Client: The target is a DUF2249 domain-containing protein from Chromatiales.

Target sequence: MEIRLDVRDLPPPEPMQQVLDRLPELAPGDLLRMLHRRDPYPLYPILKDMGFAHTVRHRLEVPFEILIWRADGPVPDAVRNEQPGAGS

Starting nanobody sequence: QVQLVESGGGVVQPGRSLRLSCAASGFTFRPVLEGWYRQAPGKQRELVASILSKGDLTNYADSVKGRFTISRDNSKNTMYLQMNSLKPEDTAVYYCAKYFLTGYGIERYWGQGTQVTVSS

Here is the predicted structure of the unmutated complex.
């Protein structure tokens, strides 16, 4: 249902390569949650061309959390329900 | 130098088939994504079909699903687009593209394009 991918400590190009390697594992309704030090904006046109949707969230310590799911499937609950986090 | 060369375009009647080829040379890395795009007169370039190198995951524009098939032959370093049941709406210049990782970035290379014209 959810794949967590923490790439914050990986050297380039591993963060990009690892997310691309995981895309085939997503079924409709599944979620990929990627934690990144940077906004990986070069990824986003590729996601669209491969039939995936995404949203970017800025979290306090992450700082970037990118949610990815299949555009031809239902929107995962985590995409609709989560708010940008504040610690406490 | 990386070079992409499309071939197989032409003028055909509606309902016929064409097979486009994209031959690649000068590559020192493997691409992460490959695809076919097209641009009709007066329109923006649009995705037709793509294939992700990992797992050979394919995606197609809705307008070509069931009629077009993307494939590749890595031994020949060539990508193909089989276009069946062609319609006048498919008339466009078709371009192949390959995407490569460059650290945190992505480089994209285009071919020069091949004309496909579907008309009676």
């Amino acid at each position: 249902m959810e794949i967590r991918l923490d790439v914050r400590d990986l050297p380039p190009p591993e963060p990009m390569q690892q997310v691309l390697d995981r895309l085939p594992e997503l079924a409709p309704g599944d979620l990929l949650r990627m934690l990144h030090r940077r906004d990986p904006y070069p990824l986003y046109p590729i996601l669209k061309d491969m039939g995936f949707a995404h949203t970017v969230r800025h979290r306090l310590e992450v700082p970037f959390e990118i949610l990815i799911w299949r555009a031809d499937g239902p929107v995962p609950d985590a995409v609709r329900n989560e708010q940008p986090g504040a610690g406490s | 130098q990386v070079q992409l060369v499309e071939s197989g375009g032409g003028v055909v009647q509606p309902g016929r088939s064409l097979r486009l080829s994209c031959a690649a040379s000068g590559f020192t890395f493997r691409p992460v994504l490959e695809g076919w795009y097209r641009q009709a007169p007066g329109k923006q370039r649009e995705l037709v079909a793509s294939i992700l190198s990992k797992g050979d995951l394919t995606n197609y524009a809705d307008s070509v699903k069931g009629r077009f098939t993307i494939s590749r032959d890595n031994s020949k370093n060539t990508m193909y687009l089989q276009m069946n049941s062609l319609k006048p709406e498919d008339t466009a210049v078709y371009y192949c593209a390959k995407y490569f990782l460059t650290g945190y970035g992505i480089e994209r290379y285009w071919g020069q394009g091949t004309q496909v014209t579907v008309s009676s």

Consultant: All the structures and binding effects we discuss are computed predictions, not measurements.

Client: Up, down, or flat: how does K54E+N59Q+L101I in the nanobody affect binding?

Consultant: Far down, by prediction, so the start remains the baseline. There, binder K54 rests against target D21 and P24, N59 hydrogen-bonds to the backbone of target D49, and L101 covers target P13, M16 and Q17. The mutant cannot be placed reliably. Glutamate near D21 might be repelled, but no single mutation can be blamed.

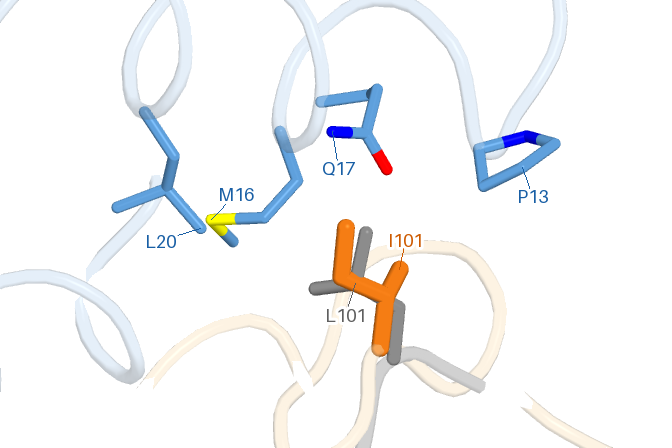
L101I is shown near target P13, M16, Q17 and L20, with the old side chain gray, the new one orange and the target's residues blue. Throughout, dashed lines are the polar contacts of just the one model drawn; the text follows the consensus of the predictions, so the two can differ.

Client: Would V32F+S50H+Y104V tighten or loosen the grip on the target?

Consultant: Loosen it, in the model. In CDR1, F32 keeps target L20 and reaches target I46, which binder L33 gives up. In CDR2, H50 touches target D49 without serine's backbone hydrogen bond. In CDR3, V104 lets go of target P12.

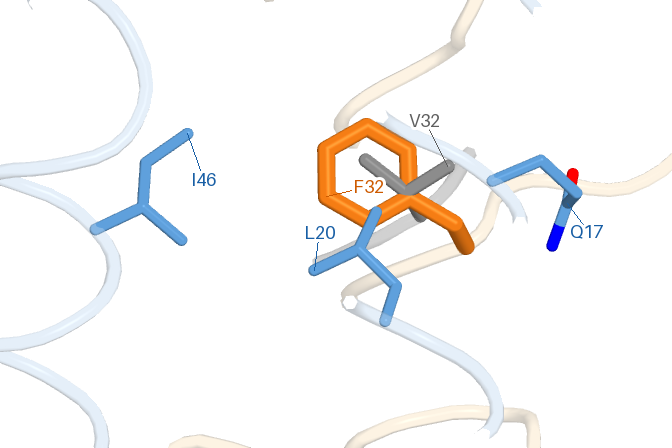
V32F is shown with target Q17, L20 and I46.

Client: Is N59Q+L101N+Y104Q likely to harm binding?

Consultant: Yes, severe harm is predicted, and no trustworthy bound structure emerges. Binder L101 and Y104 normally cover a largely nonpolar patch including target P12, P13 and M16. Polar amides plausibly suit it poorly, though the change at binder 59 could also contribute.

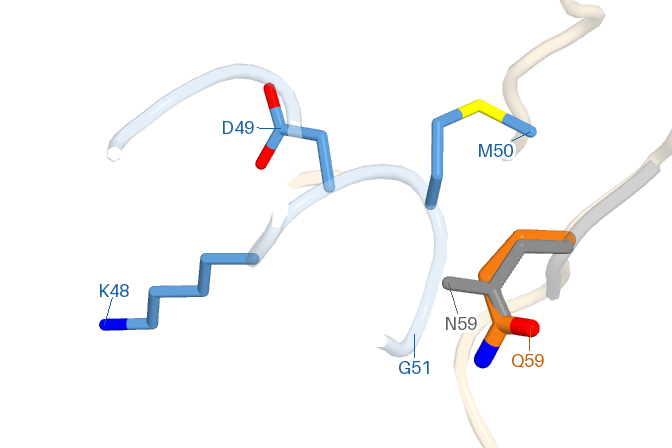
N59Q appears beside target K48, D49, M50 and G51.

Client: Pick the word for binding with G103F+Y104D: stronger or weaker?

Consultant: Neither; it is predicted about equal, and the baseline stays. Binder F103 only grazes target P12, and D104 loses tyrosine's contact there. Binder D56 picks up target P24 as K54 leaves it and target D21. So the tyrosine seems dispensable in this combination.

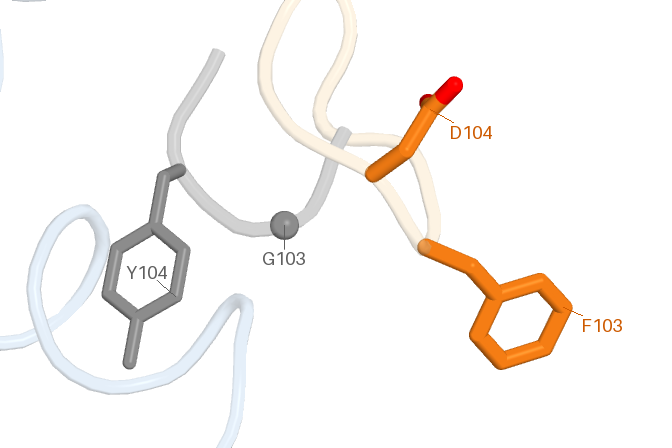
Y104D and G103F are shown with the old binder laid onto the new pose and no target residue close enough to draw.

Client: Does S50F+Y99R send binding up, down, or leave it flat?

Consultant: Sharply down, as computed. Binder F50 trades the hydrogen bond to target D49's backbone for packing against target D49 and M50, while R99 still meets target I46. Binder I106 loses target M16, and K54 loses target P24. The bulky ring may unsettle the fit, but its effect is not isolated.

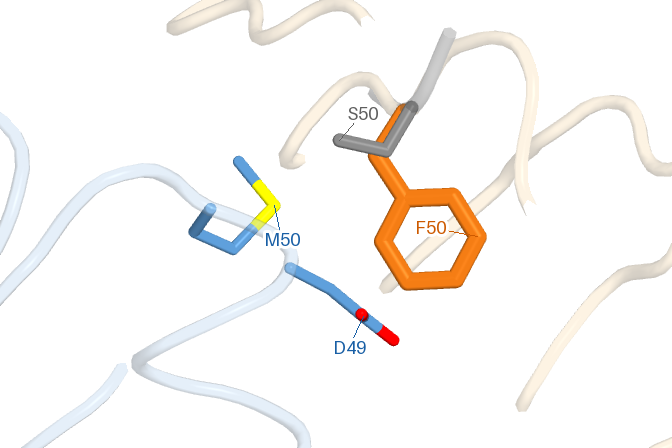
S50F is drawn with target D49 and M50.

Client: Would K54R+G103Q+Y104I tighten or loosen the grip?

Consultant: The prediction is looser. Binder R54 forms a salt bridge with target D21 but leaves target P24. Binder Q103 stays marginal, and I104 drops target P12. A new charge pair need not improve a design, perhaps because exposed charges are already well served by water.

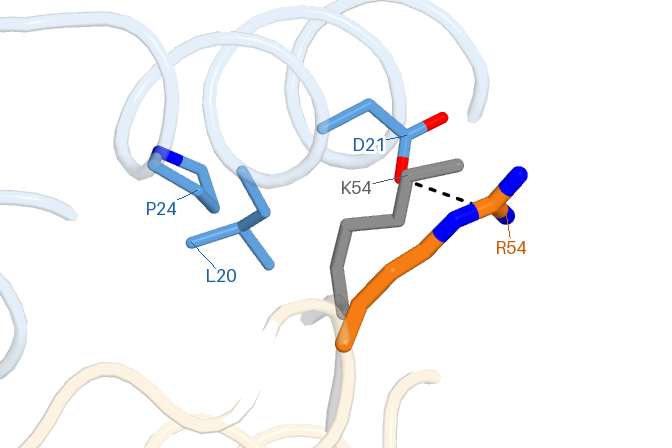
K54R is shown beside target L20, D21 and P24.

Client: Is P31V+G105D likely to be harmful?

Consultant: No, it is expected to be neutral, and it is not kept. Binder position 31 has no lasting contact with either side chain, and D105 merely brushes target P42. Binder K54 loses target P24, but both mutations are peripheral, which fits the outcome.

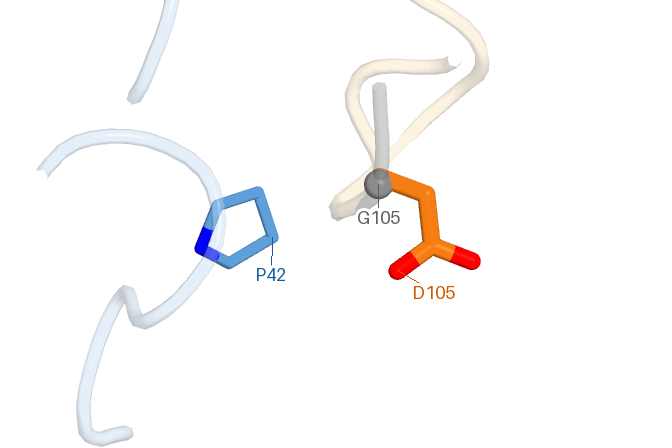
G105D appears with target P42.

Client: Stronger or weaker with P31V+R108Y?

Consultant: Weaker, the model says. Binder V31 remains off the target, Y108 just reaches target P42 and I46 where arginine had no stable contact, and R30 gains a salt bridge to target D21. These contacts do not explain the decline.

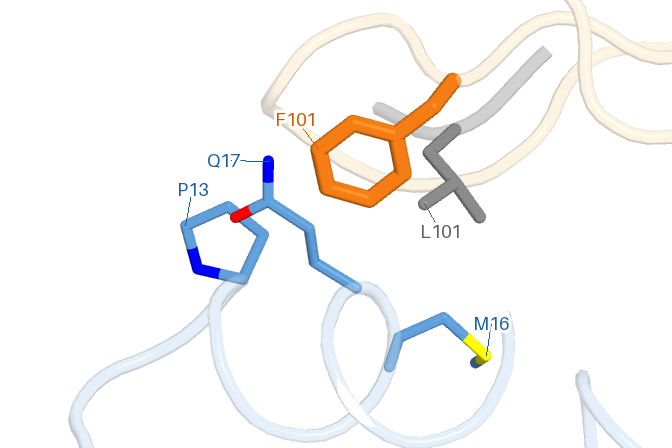
L101F is drawn with target P13, M16 and Q17.

Client: Up, down, or flat for N59Q+Y104V?

Consultant: First, a correction to the order: P31V+R108Y belongs after this design, and L57T+L101F comes before it. L57T+L101F is predicted to bind more weakly than the baseline. Binder F101 keeps leucine's partners, target P13, M16 and Q17, but T57 abandons target M50 and F52 and only skims target R70. The binder shifts, with its L52 taking up target F52 and its L33 leaving target I46. Small, polar threonine probably covers that greasy patch poorly.

Predicted binding also goes down with N59Q+Y104V. Binder Q59, one carbon longer than asparagine, lies against target G51 and gives up target M50 and the backbone hydrogen bond to target D49. Binder V104 again loses target P12. Since losing P12 was tolerated once, position 59 is the likelier cause.

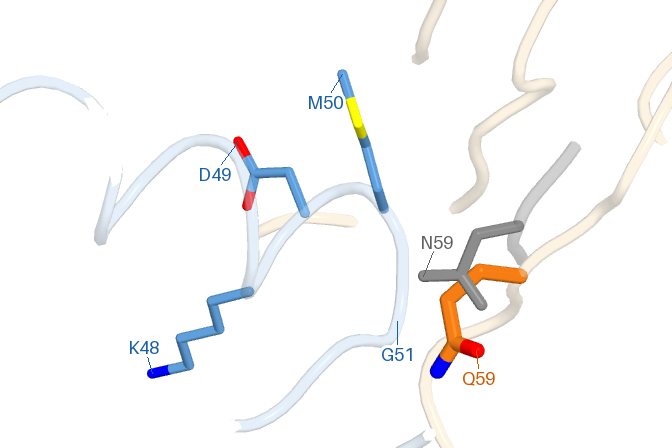
N59Q is shown with target K48, D49, M50 and G51.

Client: So, taken in its place, does P31V+R108Y tighten or loosen the grip?

Consultant: It loosens the modelled grip against that same baseline. P31V also appeared in a neutral design, so suspicion falls on binder Y108, although its faint contact with target P42 and I46 offers no clear mechanism.

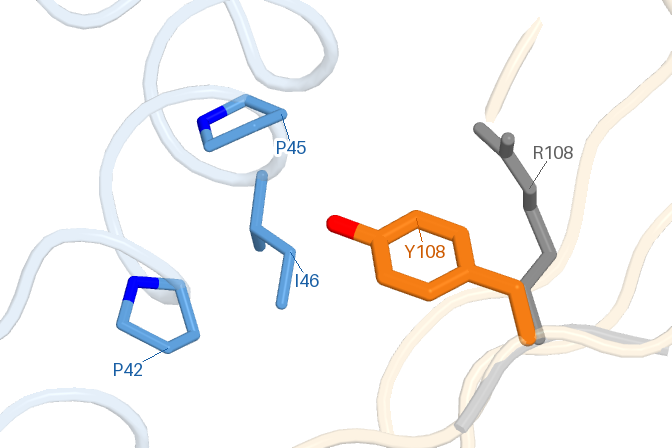
R108Y is drawn near target P42, P45 and I46.

Client: Is I51L+N59E likely to hurt binding?

Consultant: Yes, harm is predicted. Binder L51 loses isoleucine's faint touch on target M50. Binder E59 sits against target M50 and G51, without the hydrogen bond to target D49. Glutamate cannot donate that bond as asparagine can, and its charge may be unwelcome beside an aspartate.

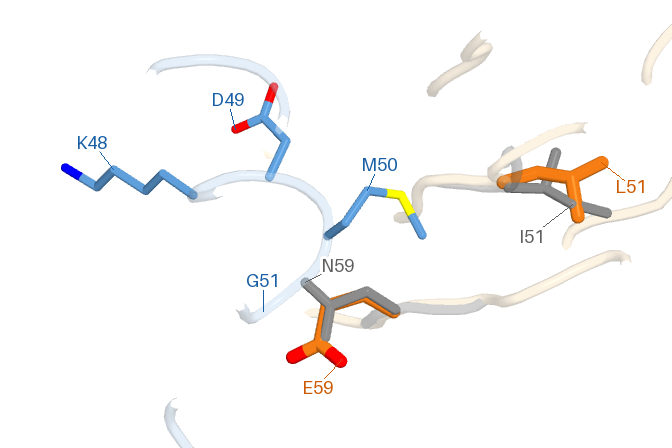
N59E and I51L appear with target K48, D49, M50 and G51.

Client: Which word fits V32L+S50I+I106V: stronger or weaker?

Consultant: Stronger, by prediction, and it becomes the baseline. Binder I50 exchanges serine's hydrogen bond for packing against target D49 and M50. Binder L32 keeps target L20, while the shorter V106 holds target M16 but releases P42 and I46. Binder L57 gains target L23, and K54 stops packing against target D21 and P24. A better nonpolar fit is plausible, with credit shared among the mutations.

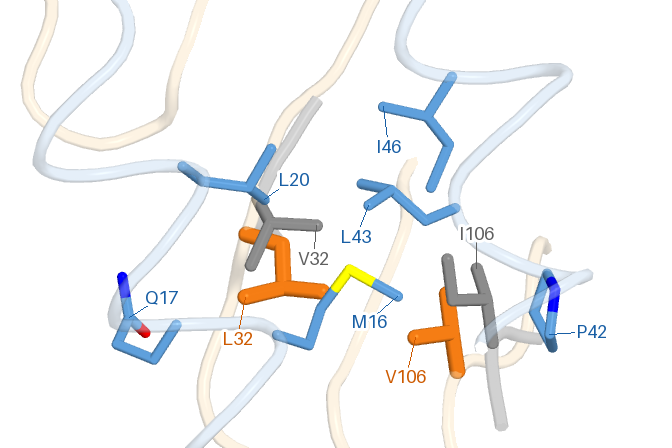
I106V and V32L are shown among target M16, Q17, L20, P42, L43 and I46.

Client: Up, down, or flat when L33A+T102V is added?

Consultant: Up, as computed, so both carry forward. Binder L33 lay against target I46 and M50, whereas alanine hardly reaches I46. Neighboring binder L32 now adds target M16 and I46, and R30 meets target P13, though L52 loses target P24. Trimming one side chain may let its neighbor settle in. Binder position 102 stays off the target, but could contribute indirectly.

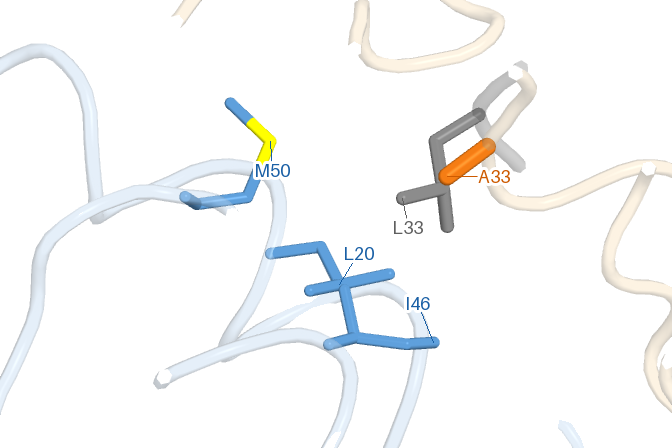
L33A is drawn with target L20, I46 and M50.

Client: Would G105D+R108L tighten or loosen the hold?

Consultant: Tighten it, in the model, making this the baseline. Binder D105 lightly touches target Y41 as well as the P42 that glycine brushed, and position 108 still has no stable contact. The gains lie elsewhere in CDR3: Y99 meets target P45 and V106 meets target I46, while binder K54 loses a salt bridge to target D21. The pair may help by adjusting how the loop sits.

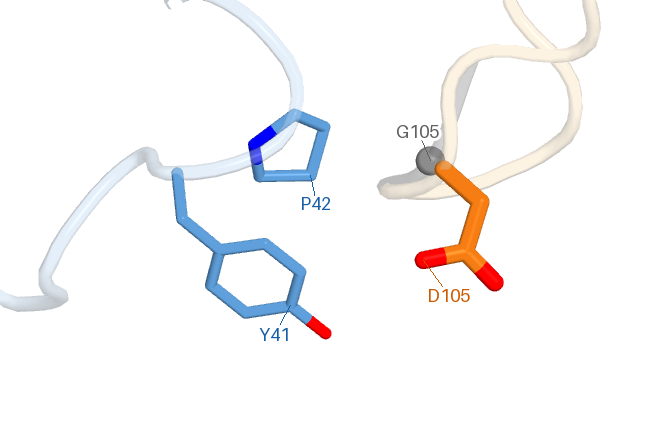
G105D is shown near target Y41 and P42.

Client: Is L32F+I50L+D105N likely to be harmful?

Consultant: Yes, predicted binding falls. Binder F32 keeps target L20 and I46 but loses M16, L50 retains isoleucine's partners, and N105 stays marginal. Binder Y99 loses target P45 and its hydrogen bond to target D49, and R30 leaves target P13. New contacts from binder K54 and L101 apparently do not compensate.

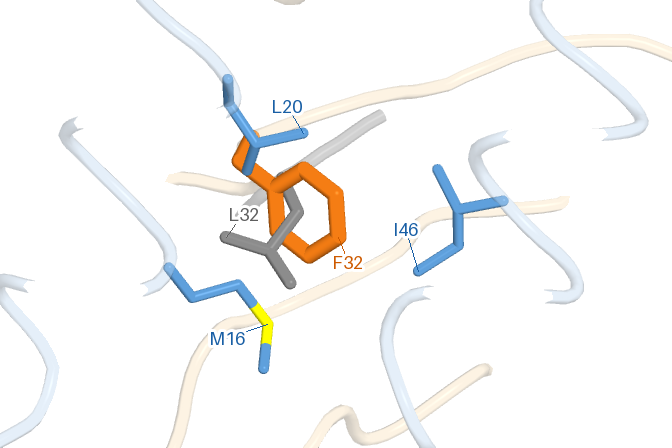
L32F appears with target M16, L20 and I46.

Client: Stronger or weaker for L32Y+V106E?

Consultant: Much weaker, by prediction. Binder Y32 keeps target M16 and L20, and E106 keeps target P42, but both lose target I46. Binder R30 and Y99 also leave target P13 and P45, respectively. A charge and a large hydroxyl-bearing ring probably suit this nonpolar surface badly.

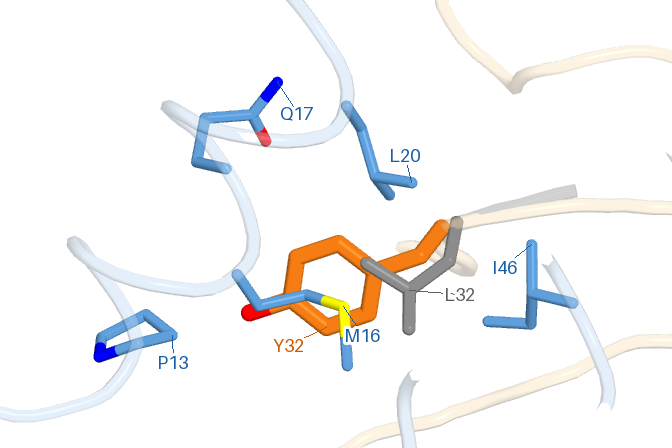
L32Y is drawn among target P13, M16, Q17, L20 and I46.

Client: Up, down, or flat with L32V+I50S+Y99R?

Consultant: Flat, as modelled, so the baseline stays. Binder V32 retreats to target L20, while S50 recovers its backbone hydrogen bond to target D49. Binder R99 keeps target I46, loses P45, and replaces tyrosine's hydrogen bond to D49 with a salt bridge. Polar gains may offset the lost packing, so arginine here is tolerable in some company.

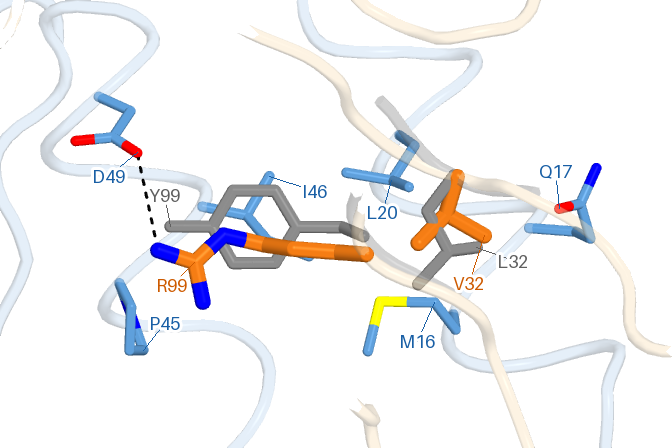
Y99R and L32V are shown with target M16, Q17, L20, P45, I46 and D49.

Client: Would L52V+G103Y tighten or loosen the grip?

Consultant: Loosen it greatly, the prediction says. Binder V52 retains target M50 but no longer reaches target L20, and Y103, like glycine, only skims target P12. Binder R30, D56 and Y99 lose target P13, P24 and P45, respectively. Valine may be too short to bridge the helices, and replacing glycine may strain CDR3.

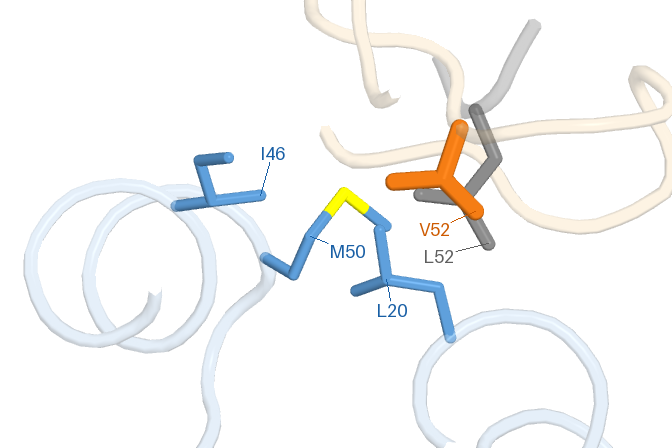
L52V appears beside target L20, I46 and M50.

Client: Is I50M+K54V+Y104M likely to harm binding?

Consultant: Yes, a decline is expected. Each position keeps its partners: binder 50 against target D49 and M50, binder 54 faintly against target D21, and binder 104 against target P12. Elsewhere, binder R30, Y37 and D56 lose packing with target P13, D49 and P24, respectively. Flexible methionines may support the fit less well.

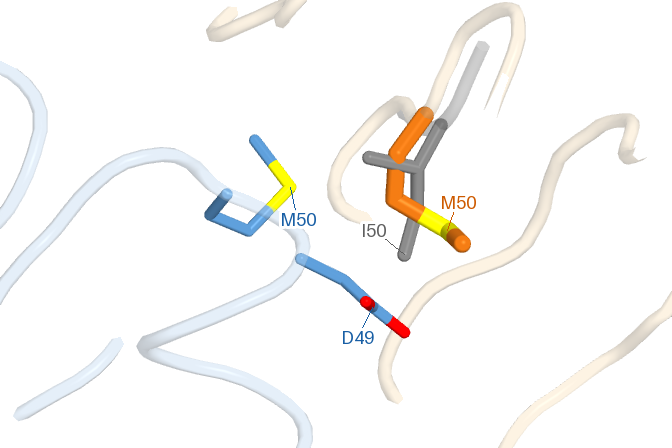
Binder I50M is drawn with target D49 and M50.

Client: Which design is best overall?

Consultant: The one carrying V32L+L33A+S50I+T102V+G105D+I106V+R108L. It is predicted to bind far better than the start, with a confidently modelled interface.

Its sequence: QVQLVESGGGVVQPGRSLRLSCAASGFTFRPLAEGWYRQAPGKQRELVAIILSKGDLTNYADSVKGRFTISRDNSKNTMYLQMNSLKPEDTAVYYCAKYFLVGYDVELYWGQGTQVTVSS

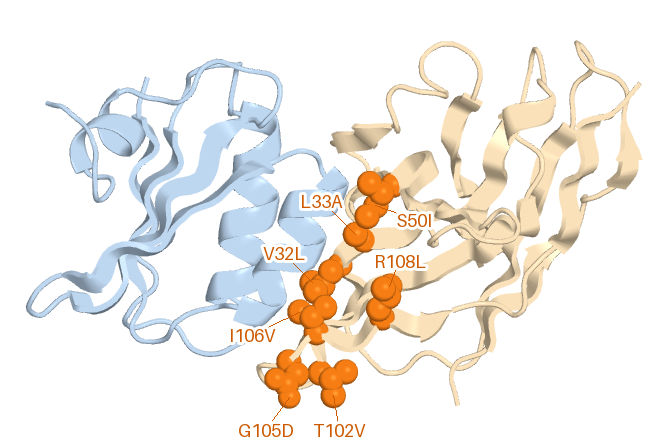
The whole final complex is shown with the target pale blue, the binder pale orange and side chains that differ from the start as orange spheres.

Client: What does this target want from a binder?

Consultant: The predictions favor aliphatic side chains over the nonpolar faces of its helices. Binder L32 spans target M16, L20 and I46, with a small alanine beside it. Binder I50, L52 and L57 surround target M50, L101 covers target P13 and M16, and V106 covers target P42 and I46. At the edge, binder Y104 rests on target P12.

They also favor hydrogen-bond donors around target D49: binder Y37 and Y99, plus N59 for its backbone.

Because the mutations came in groups, the warnings are inferences. In the binder, avoid aromatics at 32 and 50, shorter residues at 52 and 57, glutamine or glutamate at 59, and polar or charged residues at 101 and 106. A salt bridge to target D21 brings no consistent predicted gain, so favor close nonpolar packing while keeping target D49 supplied with polar partners.